The target is a YbjN domain-containing protein from an Acidimicrobiaceae bacterium, and the sequence shown may be only one domain of it. The binder is an 87-residue minibinder that meets it mainly through its first helix, with help from the second helix and the loops.

Target sequence: MSNLFSVEKKVGKFLGGRWKASEGEEDHSWIVDYEGVDLYFRVREIEWFTDEWDSIVVVEISSIILFDAPCSDALFEHIARTNGDSLFGAIFATSSSWSERVGFCDVILNHRLMGNHLNPDELNLAIVAIGVVIDEFRKEYYESFGGIPVNDVDIFGDEDENES

Starting binder sequence: MRRRRRRERDEGEWEDLLRLIVYFKKIQFLIYKSGIPLDELKDEGEEVFKAYDEGDLEGLAEAIKDFVEAYREKHGSKIDFDRLRRR

The predicted pose of the binder on its target:
């Protein structure tokens, strides 16, 4: 029992009511602002490599941790270790072809929930948990790997510590 | 040894450059989420980063505008990019 329309309606009502989401640019998408962190939602059908499940619907939650960090073994190792301990979401680095600067990566978090049996409490927990960890990851990854921060607060928030 | 930087103009110009490049990267992310390959806009994206690397604030703004216009010409999307600048 998969129904893209049914899941979209349920997710849209919940995000619009509880989280005051704005509609995204594409069908079945929304943007939630959790305390300055943009969370991008999309409801979509996915294909399995078998036909056993005719209509699988997922709710995808995405957020950006860091832009244009140098692609390095240290960054990739850090991402792998973070993912090993993560309860919510998976972090990945984009390919350098996404960045117009060769050798640079964007760092993204994605989380997926099954829409077919979506529990609204599960969605609410995911939003809060992801929103909290994104804020922590943005500081951690920028401090460790440089790049272009998603917001500029951390760049100027350290002025009291820059007394040299 | 090291001269303390003045915070007034230099920080404001650097801050504005950072805000614009972040705005641009958010635009690219939204285009990515829409399923459109970014390599169709590679030349336009390179001009944005060229202006950013040169510290050319006015040129950066123009390059981002050109990127958005090229995107819209090819794909017709009406993404509201002004929403991204407020964040």

The site on the target is a patch of strands edged by loops. Its strands offer greasy and aromatic residues (Y40, F41, I64, F67, F92, I108) close to acids (D38, D68, D106). The loops add W98, the charged residues D27, E100 and R101, and a stretch from I148 to F156. A good partner must therefore satisfy both oil and charge.

All the structures here, and every effect on binding, come from a prediction model; nothing has been measured in a laboratory. Each step tests replacements on the running best, which changes only when a step improves on it.

## Step 1: Y32W and K33F

Problem: On the binder's first helix, Y32 packs against the target's W98. Its neighbor K33 hydrogen-bonds to S62 and, through its backbone, to R42. What happens if Y32W and K33F make both side chains large and aromatic?

Solution: The pair is predicted to stabilize the complex, and it becomes the running best. The pose shifts: W32 now packs on the target's F92 and I108, while F33 covers Y40, F41, R42 and S62 and keeps the backbone bond to R42. Broad aromatic side chains probably suit this greasy surface, though the step cannot divide the credit.

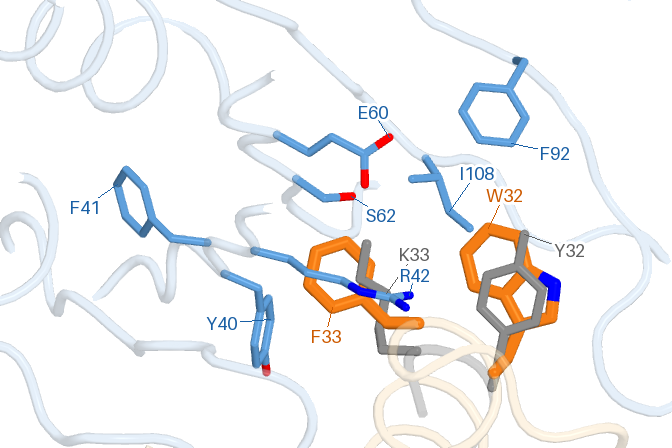
Y32W and K33F in orange, the old side chains in gray, and target residues including Y40, F41, F92 and I108 in blue. Dashes in these pictures mark polar contacts in a single prediction; the description keeps to bonds found in a majority of the models.

## Step 2: K26V, E46R and Y52R

Problem: The binder's K26 lies on the target's F67, E46 leans on E100, and Y52 just grazes I148. Is the surface better served by K26V, E46R and Y52R?

Solution: Together these replacements are predicted to destabilize the complex, so the running best stands. R46 does gain a salt bridge to the target's E100, but V26 makes only light contact with Y40, I64 and F67, and R52 ends up near R101. That last meeting of two positive charges may contribute. Elsewhere, I21 loses its packing on I148.

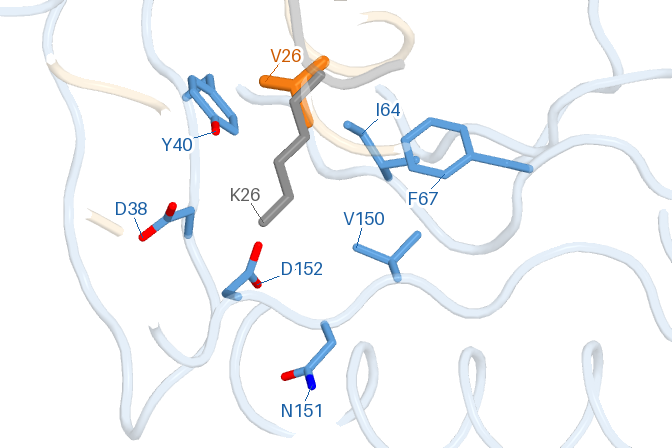
K26V beside the target's D38, Y40, I64 and F67.

## Step 3: K25R

Problem: The binder's K25 packs on the target's F67 and forms salt bridges with D68 and D106. Does it matter which positive side chain does this job, if K25R is the only replacement?

Solution: It seems to: K25R is predicted to stabilize the complex and is carried forward. R25 repeats every contact K25 made, so the local contacts alone do not explain the gain. Arginine's wider charged group may simply suit two neighboring acids better. The pose also shifts, and K26 picks up a salt bridge with the target's D38.

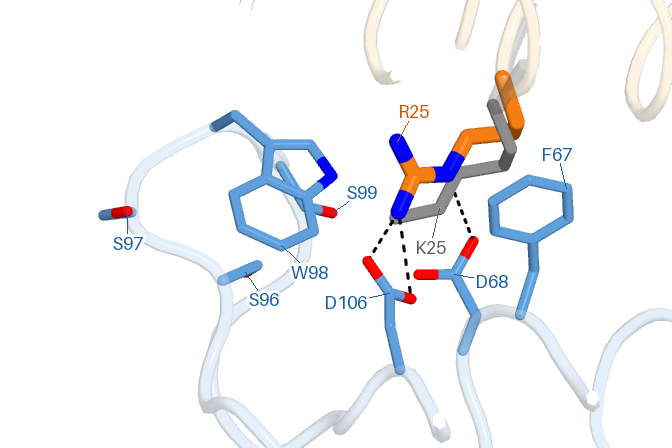
K25R with the target's F67, D68, W98 and D106.

## Step 4: E11I, R25Q and R83S

Problem: In the running best, the binder's E11 has no steady partner. R25 packs on the target's F67 and bridges D68 and D106, while R83 bonds to S22 and packs on S22 and I31. What follows from E11I, R25Q and R83S?

Solution: A large loss follows: the trio is predicted to strongly destabilize the complex, and the running best is kept. I11 does find the target's F156, but Q25 retains only F67, and S83 holds nothing steadily. Uncharged glutamine cannot form salt bridges with D68 and D106, a likely part of the cost, although three replacements share it.

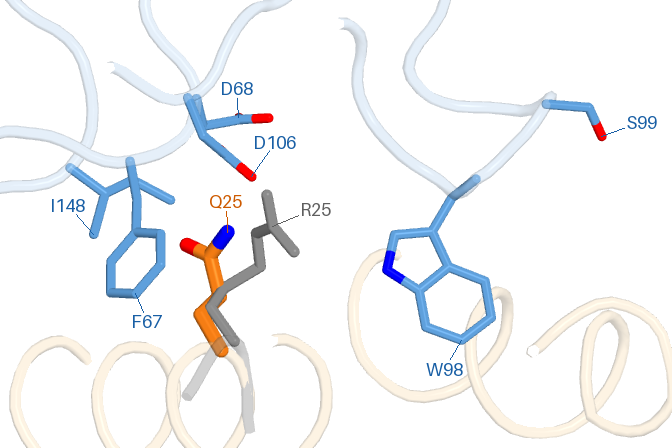
R25Q with the target's F67, D68, W98 and D106.

## Step 5: R25Y and E46M

Problem: R25 again starts with the target's F67, D68 and D106, and the binder's E46 packs on E100. Could an aromatic ring replace the charge, with R25Y made alongside E46M?

Solution: The model says no, and by a wide margin: the pair is predicted to strongly destabilize the complex and is dropped. Y25 packs on the target's F67, D68 and I148 and hydrogen-bonds to D68, while M46 stays on E100. Tyrosine has no positive charge to balance D68 and D106, which probably matters more than its extra packing.

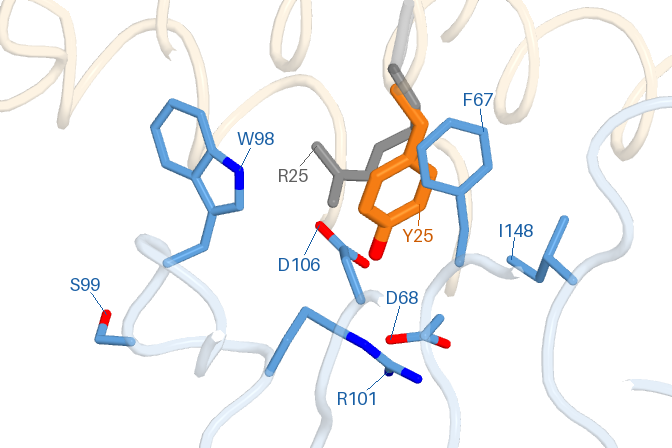
R25Y among the target's F67, D68, D106 and I148.

## Step 6: E15R and L38V

Problem: The binder's E15 sits near the target's D154, negative facing negative. In a loop, L38 packs on W98. What do E15R, which reverses a charge, and L38V, which trims a side chain, do together?

Solution: Very little; the pair is predicted to leave stability about the same, and the running best stays. R15 settles on no target residue, and V38 only brushes W98. Relief from the like charges may offset the weaker packing, but the step cannot show this.

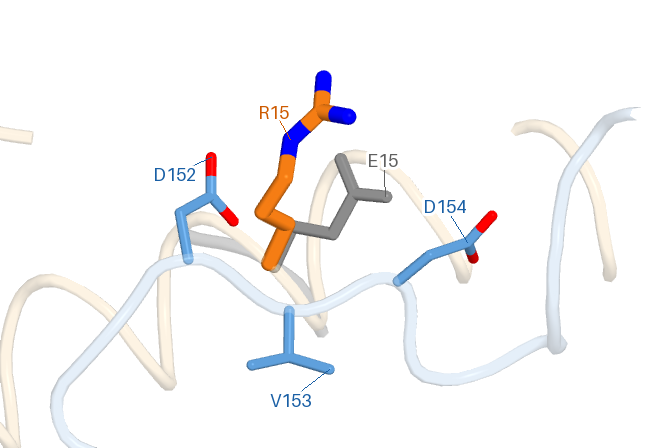
E15R near the target's D152, V153 and D154.

## Step 7: E11R, S34L and R87Q

Problem: The binder's E11 and R87 have no steady target contacts, and S34 only skims the target's E25, E26 and R42. Can E11R, S34L and R87Q put these positions to use?

Solution: This set is predicted to stabilize the complex and becomes the running best. R11 packs on the target's F156, and L34 packs on D27 while its backbone bonds to R42. Q87 remains idle. W14 also reaches F156, though Q28 loses a hydrogen bond to the backbone of W98. Leucine's larger apolar side chain may explain part of the gain, but the three replacements are not separated.

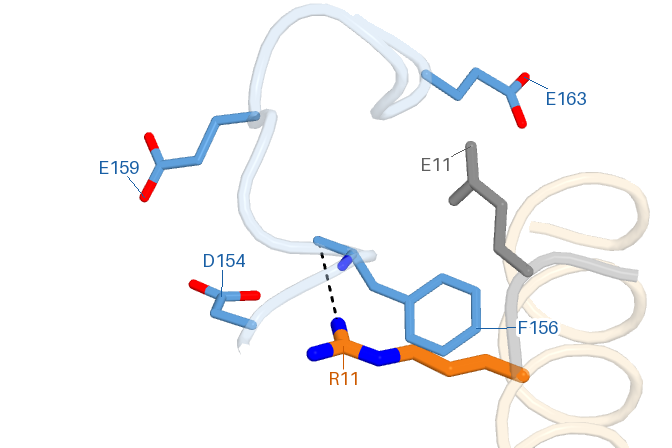
E11R with the target's D154, F156, E159 and E163.

## Step 8: I21Y and L30A

Problem: Two greasy side chains on the binder's first helix are in play: I21 packs on the target's I148, and L30 packs on Y40. How does the interface respond to I21Y and L30A?

Solution: The complex is predicted to be destabilized, so neither replacement is kept. Y21 holds I148 and adds a hydrogen bond to the target's D68, and A30 still touches Y40. But L34 loses both D27 and its backbone bond to R42. Alanine's small side chain offers less surface for packing, a plausible contributor.

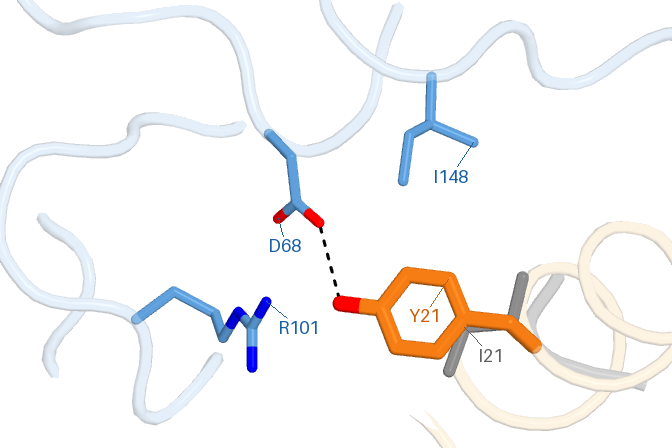
I21Y with the target's D68, R101 and I148.

## Step 9: L38F and D39E

Problem: The binder's L38 packs on the target's W98, while D39 beside it touches nothing steadily. Does L38F, an aromatic facing an aromatic, help when paired with D39E?

Solution: It does not appear to: the pair is predicted to destabilize the complex, and the running best is unchanged. F38 still packs on W98, E39 remains without a partner, and F29 even gains contact with the target's F67. Nothing in these contacts accounts for the loss.

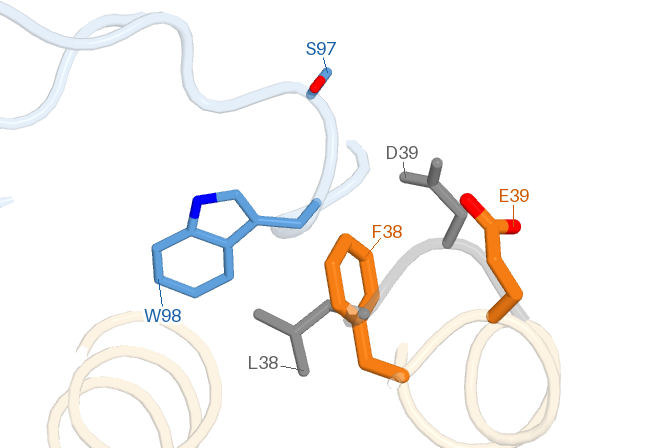
L38F and D39E near the target's S97 and W98.

## Step 10: R11Q, D53F and K78R

Problem: The binder's R11 packs on the target's F156, D53 on the second helix forms a salt bridge with R101, and K78 packs on E26. What changes with R11Q, D53F and K78R?

Solution: The trio is predicted to destabilize the complex and is set aside. Q11 keeps F156, F53 packs on the target's R101 without a salt bridge, and R78 loses its steady contact. The likeliest weakness is that phenylalanine has no negative charge to offer R101, though the other replacements may also count.

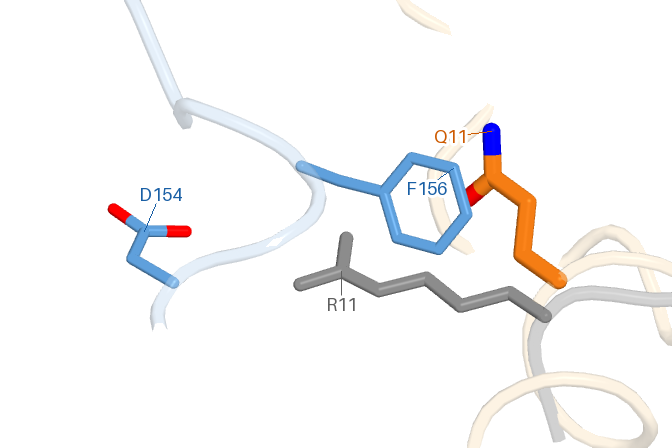
R11Q with the target's D154 and F156.

## Step 11: R3L, R4K and K50R

Problem: None of the binder's R3, R4 or K50 has a steady contact with the target. Can R3L, R4K and K50R matter from there?

Solution: Hardly, it seems. Stability is predicted to stay about the same, and the running best is retained. L3, K4 and R50 are as detached as the residues they replace, which fits the flat result.

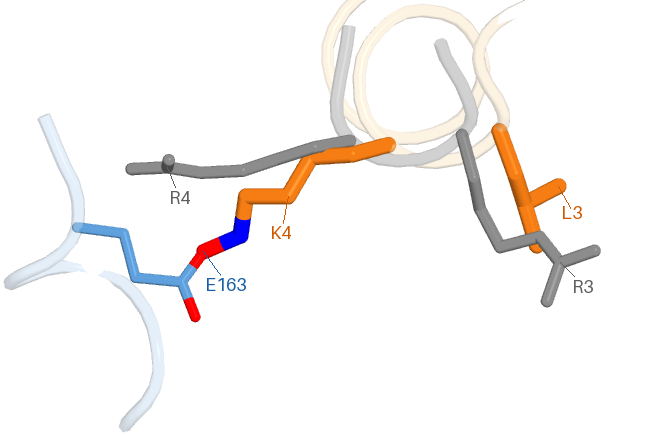
R3L and R4K, with the target's E163.

## Step 12: M1N, R7Q and I79V

Problem: The binder's M1 grazes the target's E163, R7 has no steady contact, and I79 packs on D27 from a loop. Do M1N, R7Q and I79V disturb anything?

Solution: Not noticeably: the complex is predicted to be about as stable as before, and nothing is carried forward. N1 lets go of the target, Q7 brushes E161, and V79 stays on D27. Valine and isoleucine are close in character, so that exchange is plausibly mild.

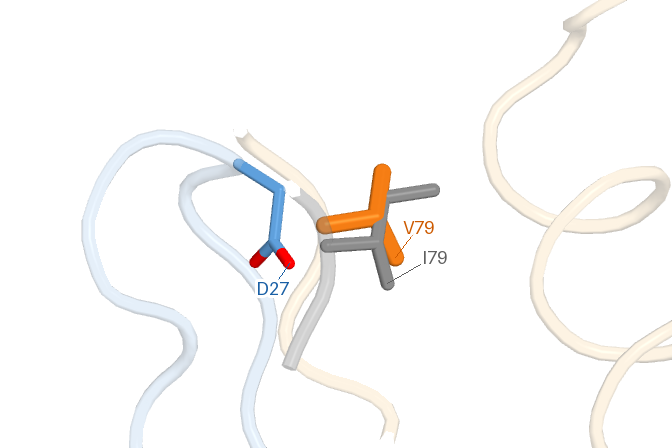
I79V beside the target's D27.

## Step 13: L34R

Problem: The binder's L34 packs on the target's D27 and bonds to R42 through its backbone. With an acid so close, would a positive side chain do better, if L34R is made alone?

Solution: No; L34R is predicted to destabilize the complex, and as the only replacement it owns the effect. R34 loses both the D27 packing and the backbone bond, making only faint contact with the target's S29 and R42. Like charge near R42 may be what makes arginine a poor fit.

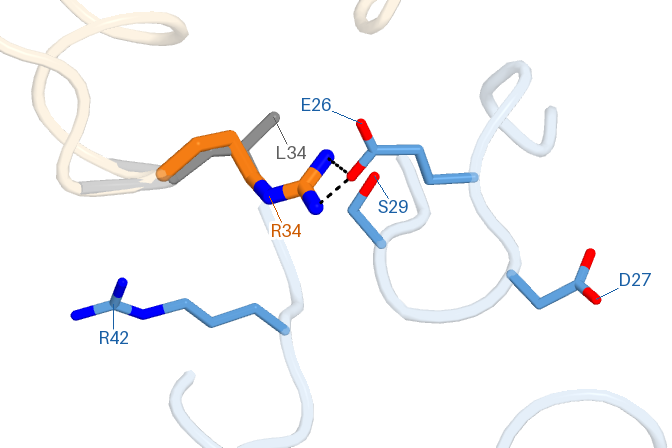
L34R with the target's E26, D27, S29 and R42.

## Step 14: R7E and R25K

Problem: The binder's R7 is free of steady contacts. R25 packs on the target's F67 and W98 and bridges D68 and D106. Is lysine good enough here after all, with R25K tried beside R7E?

Solution: The pair is predicted to destabilize the complex, so R25 remains in the running best. K25 keeps F67 and both salt bridges but gives up W98, and E7 finds no partner. The result agrees with step 3, where arginine alone outdid lysine. Arginine's larger flat group may cover the aromatic W98 better, although R7E could share the blame.

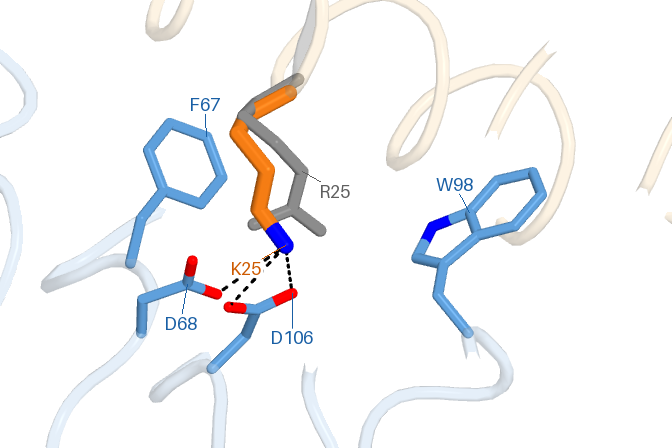
R25K with the target's F67, D68, W98 and D106.

## Step 15: L30Y and E46I

Problem: The binder's L30 packs on the target's Y40. E46 packs on E100 despite their matching negative charges. What do L30Y and E46I bring?

Solution: Neither gain nor loss of note: stability is predicted to be about the same, and the running best holds. Y30 keeps Y40 and adds packing and a hydrogen bond with the target's S29, while I46 still packs on E100. Meanwhile R83 gives up its own hydrogen bonds to S29, so gains and losses may cancel.

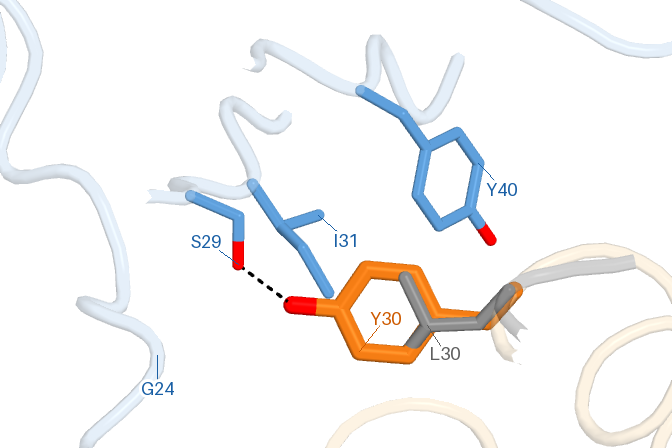
L30Y with the target's G24, S29, I31 and Y40.

## Step 16: R11E, F33K and L34S

Problem: The binder's R11 packs on the target's F156. F33 covers Y40, F41, R42 and S62, and L34 packs on D27; both also bond to R42 through their backbones. What if R11E, F33K and L34S return all three to the starting residues?

Solution: The trio is predicted to strongly destabilize the complex, and the running best survives. E11 still packs on F156 but sits near the target's D154, a like charge. K33 keeps the backbone bond and bonds to S62, without the broad packing, and S34 moves to E25. Losing the aromatic ring at 33 is a likely factor, but the three effects remain entangled.

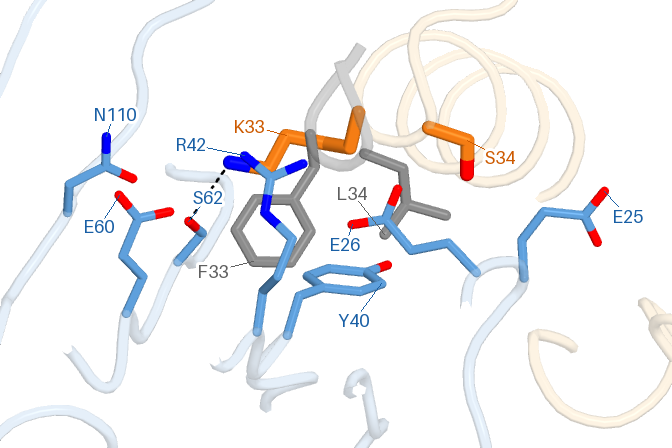
F33K and L34S with the target's E25, Y40, R42 and S62.

## Step 17: Q28F, F33D and R83K

Problem: The binder's Q28 packs on the target's W98, and F33 covers Y40, F41, R42 and S62. R83 forms a salt bridge with D27, hydrogen-bonds to S22 and S29, and packs on S22, E23 and I31. Can Q28F, F33D and R83K keep this network?

Solution: They are predicted to strongly destabilize the complex, and the running best stays as it is. The model does not settle on a trustworthy arrangement, so there are no new contacts to interpret. A charged aspartate is probably a poor substitute for phenylalanine on a largely greasy surface, but no single replacement can be blamed.

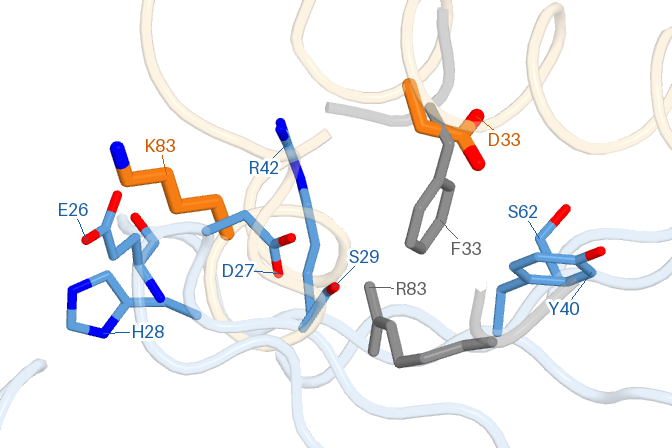
F33D and R83K, laid onto the earlier design's pose, near the target's D27, S29, Y40 and R42.

## The overall best

The best design is the running best from step 7. It carries E11R, K25R, Y32W, K33F, S34L and R87Q, and is predicted to be far more stable in complex than the start.

Final binder sequence: MRRRRRRERDRGEWEDLLRLIVYFRKIQFLIWFLGIPLDELKDEGEEVFKAYDEGDLEGLAEAIKDFVEAYREKHGSKIDFDRLRRQ

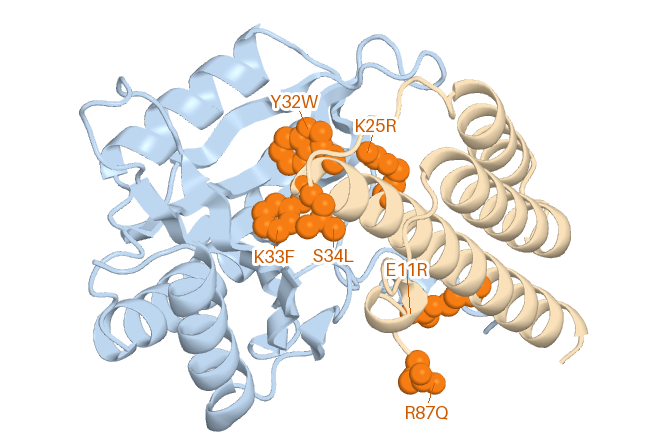
The whole final complex, with the target in pale blue, the binder in pale orange, and the changed side chains as orange spheres.

## What this target wants from a binder

The predictions favor a first helix that alternates grease with well-placed charge. Position 25 is the clearest case: it wants a positive side chain facing the target's D68 and D106, and arginine beats lysine when tested alone. Glutamine and tyrosine appear there only in strongly destabilized combinations.

Positions 32 and 33 favor large aromatics against F92, I108, Y40 and F41, although W32 and F33 arrived together. Position 34 favors leucine; arginine is worse on its own, and serine fares badly in company. At position 30, leucine and tyrosine both seem acceptable, while alanine is doubtful.

Arginine at 11, aspartate at 53 facing R101, and arginine at 83 near D27 all look worth keeping, but their evidence comes from combined replacements. Positions 3, 4 and 50 lie off the interface and tolerate the changes tried.

What should be avoided? Chiefly, removing the positive charge at 25, putting a charge in place of the aromatic at 33, or placing a positive side chain at 34 near R42. A new contact is not enough by itself: several losing steps gained one while giving up something else.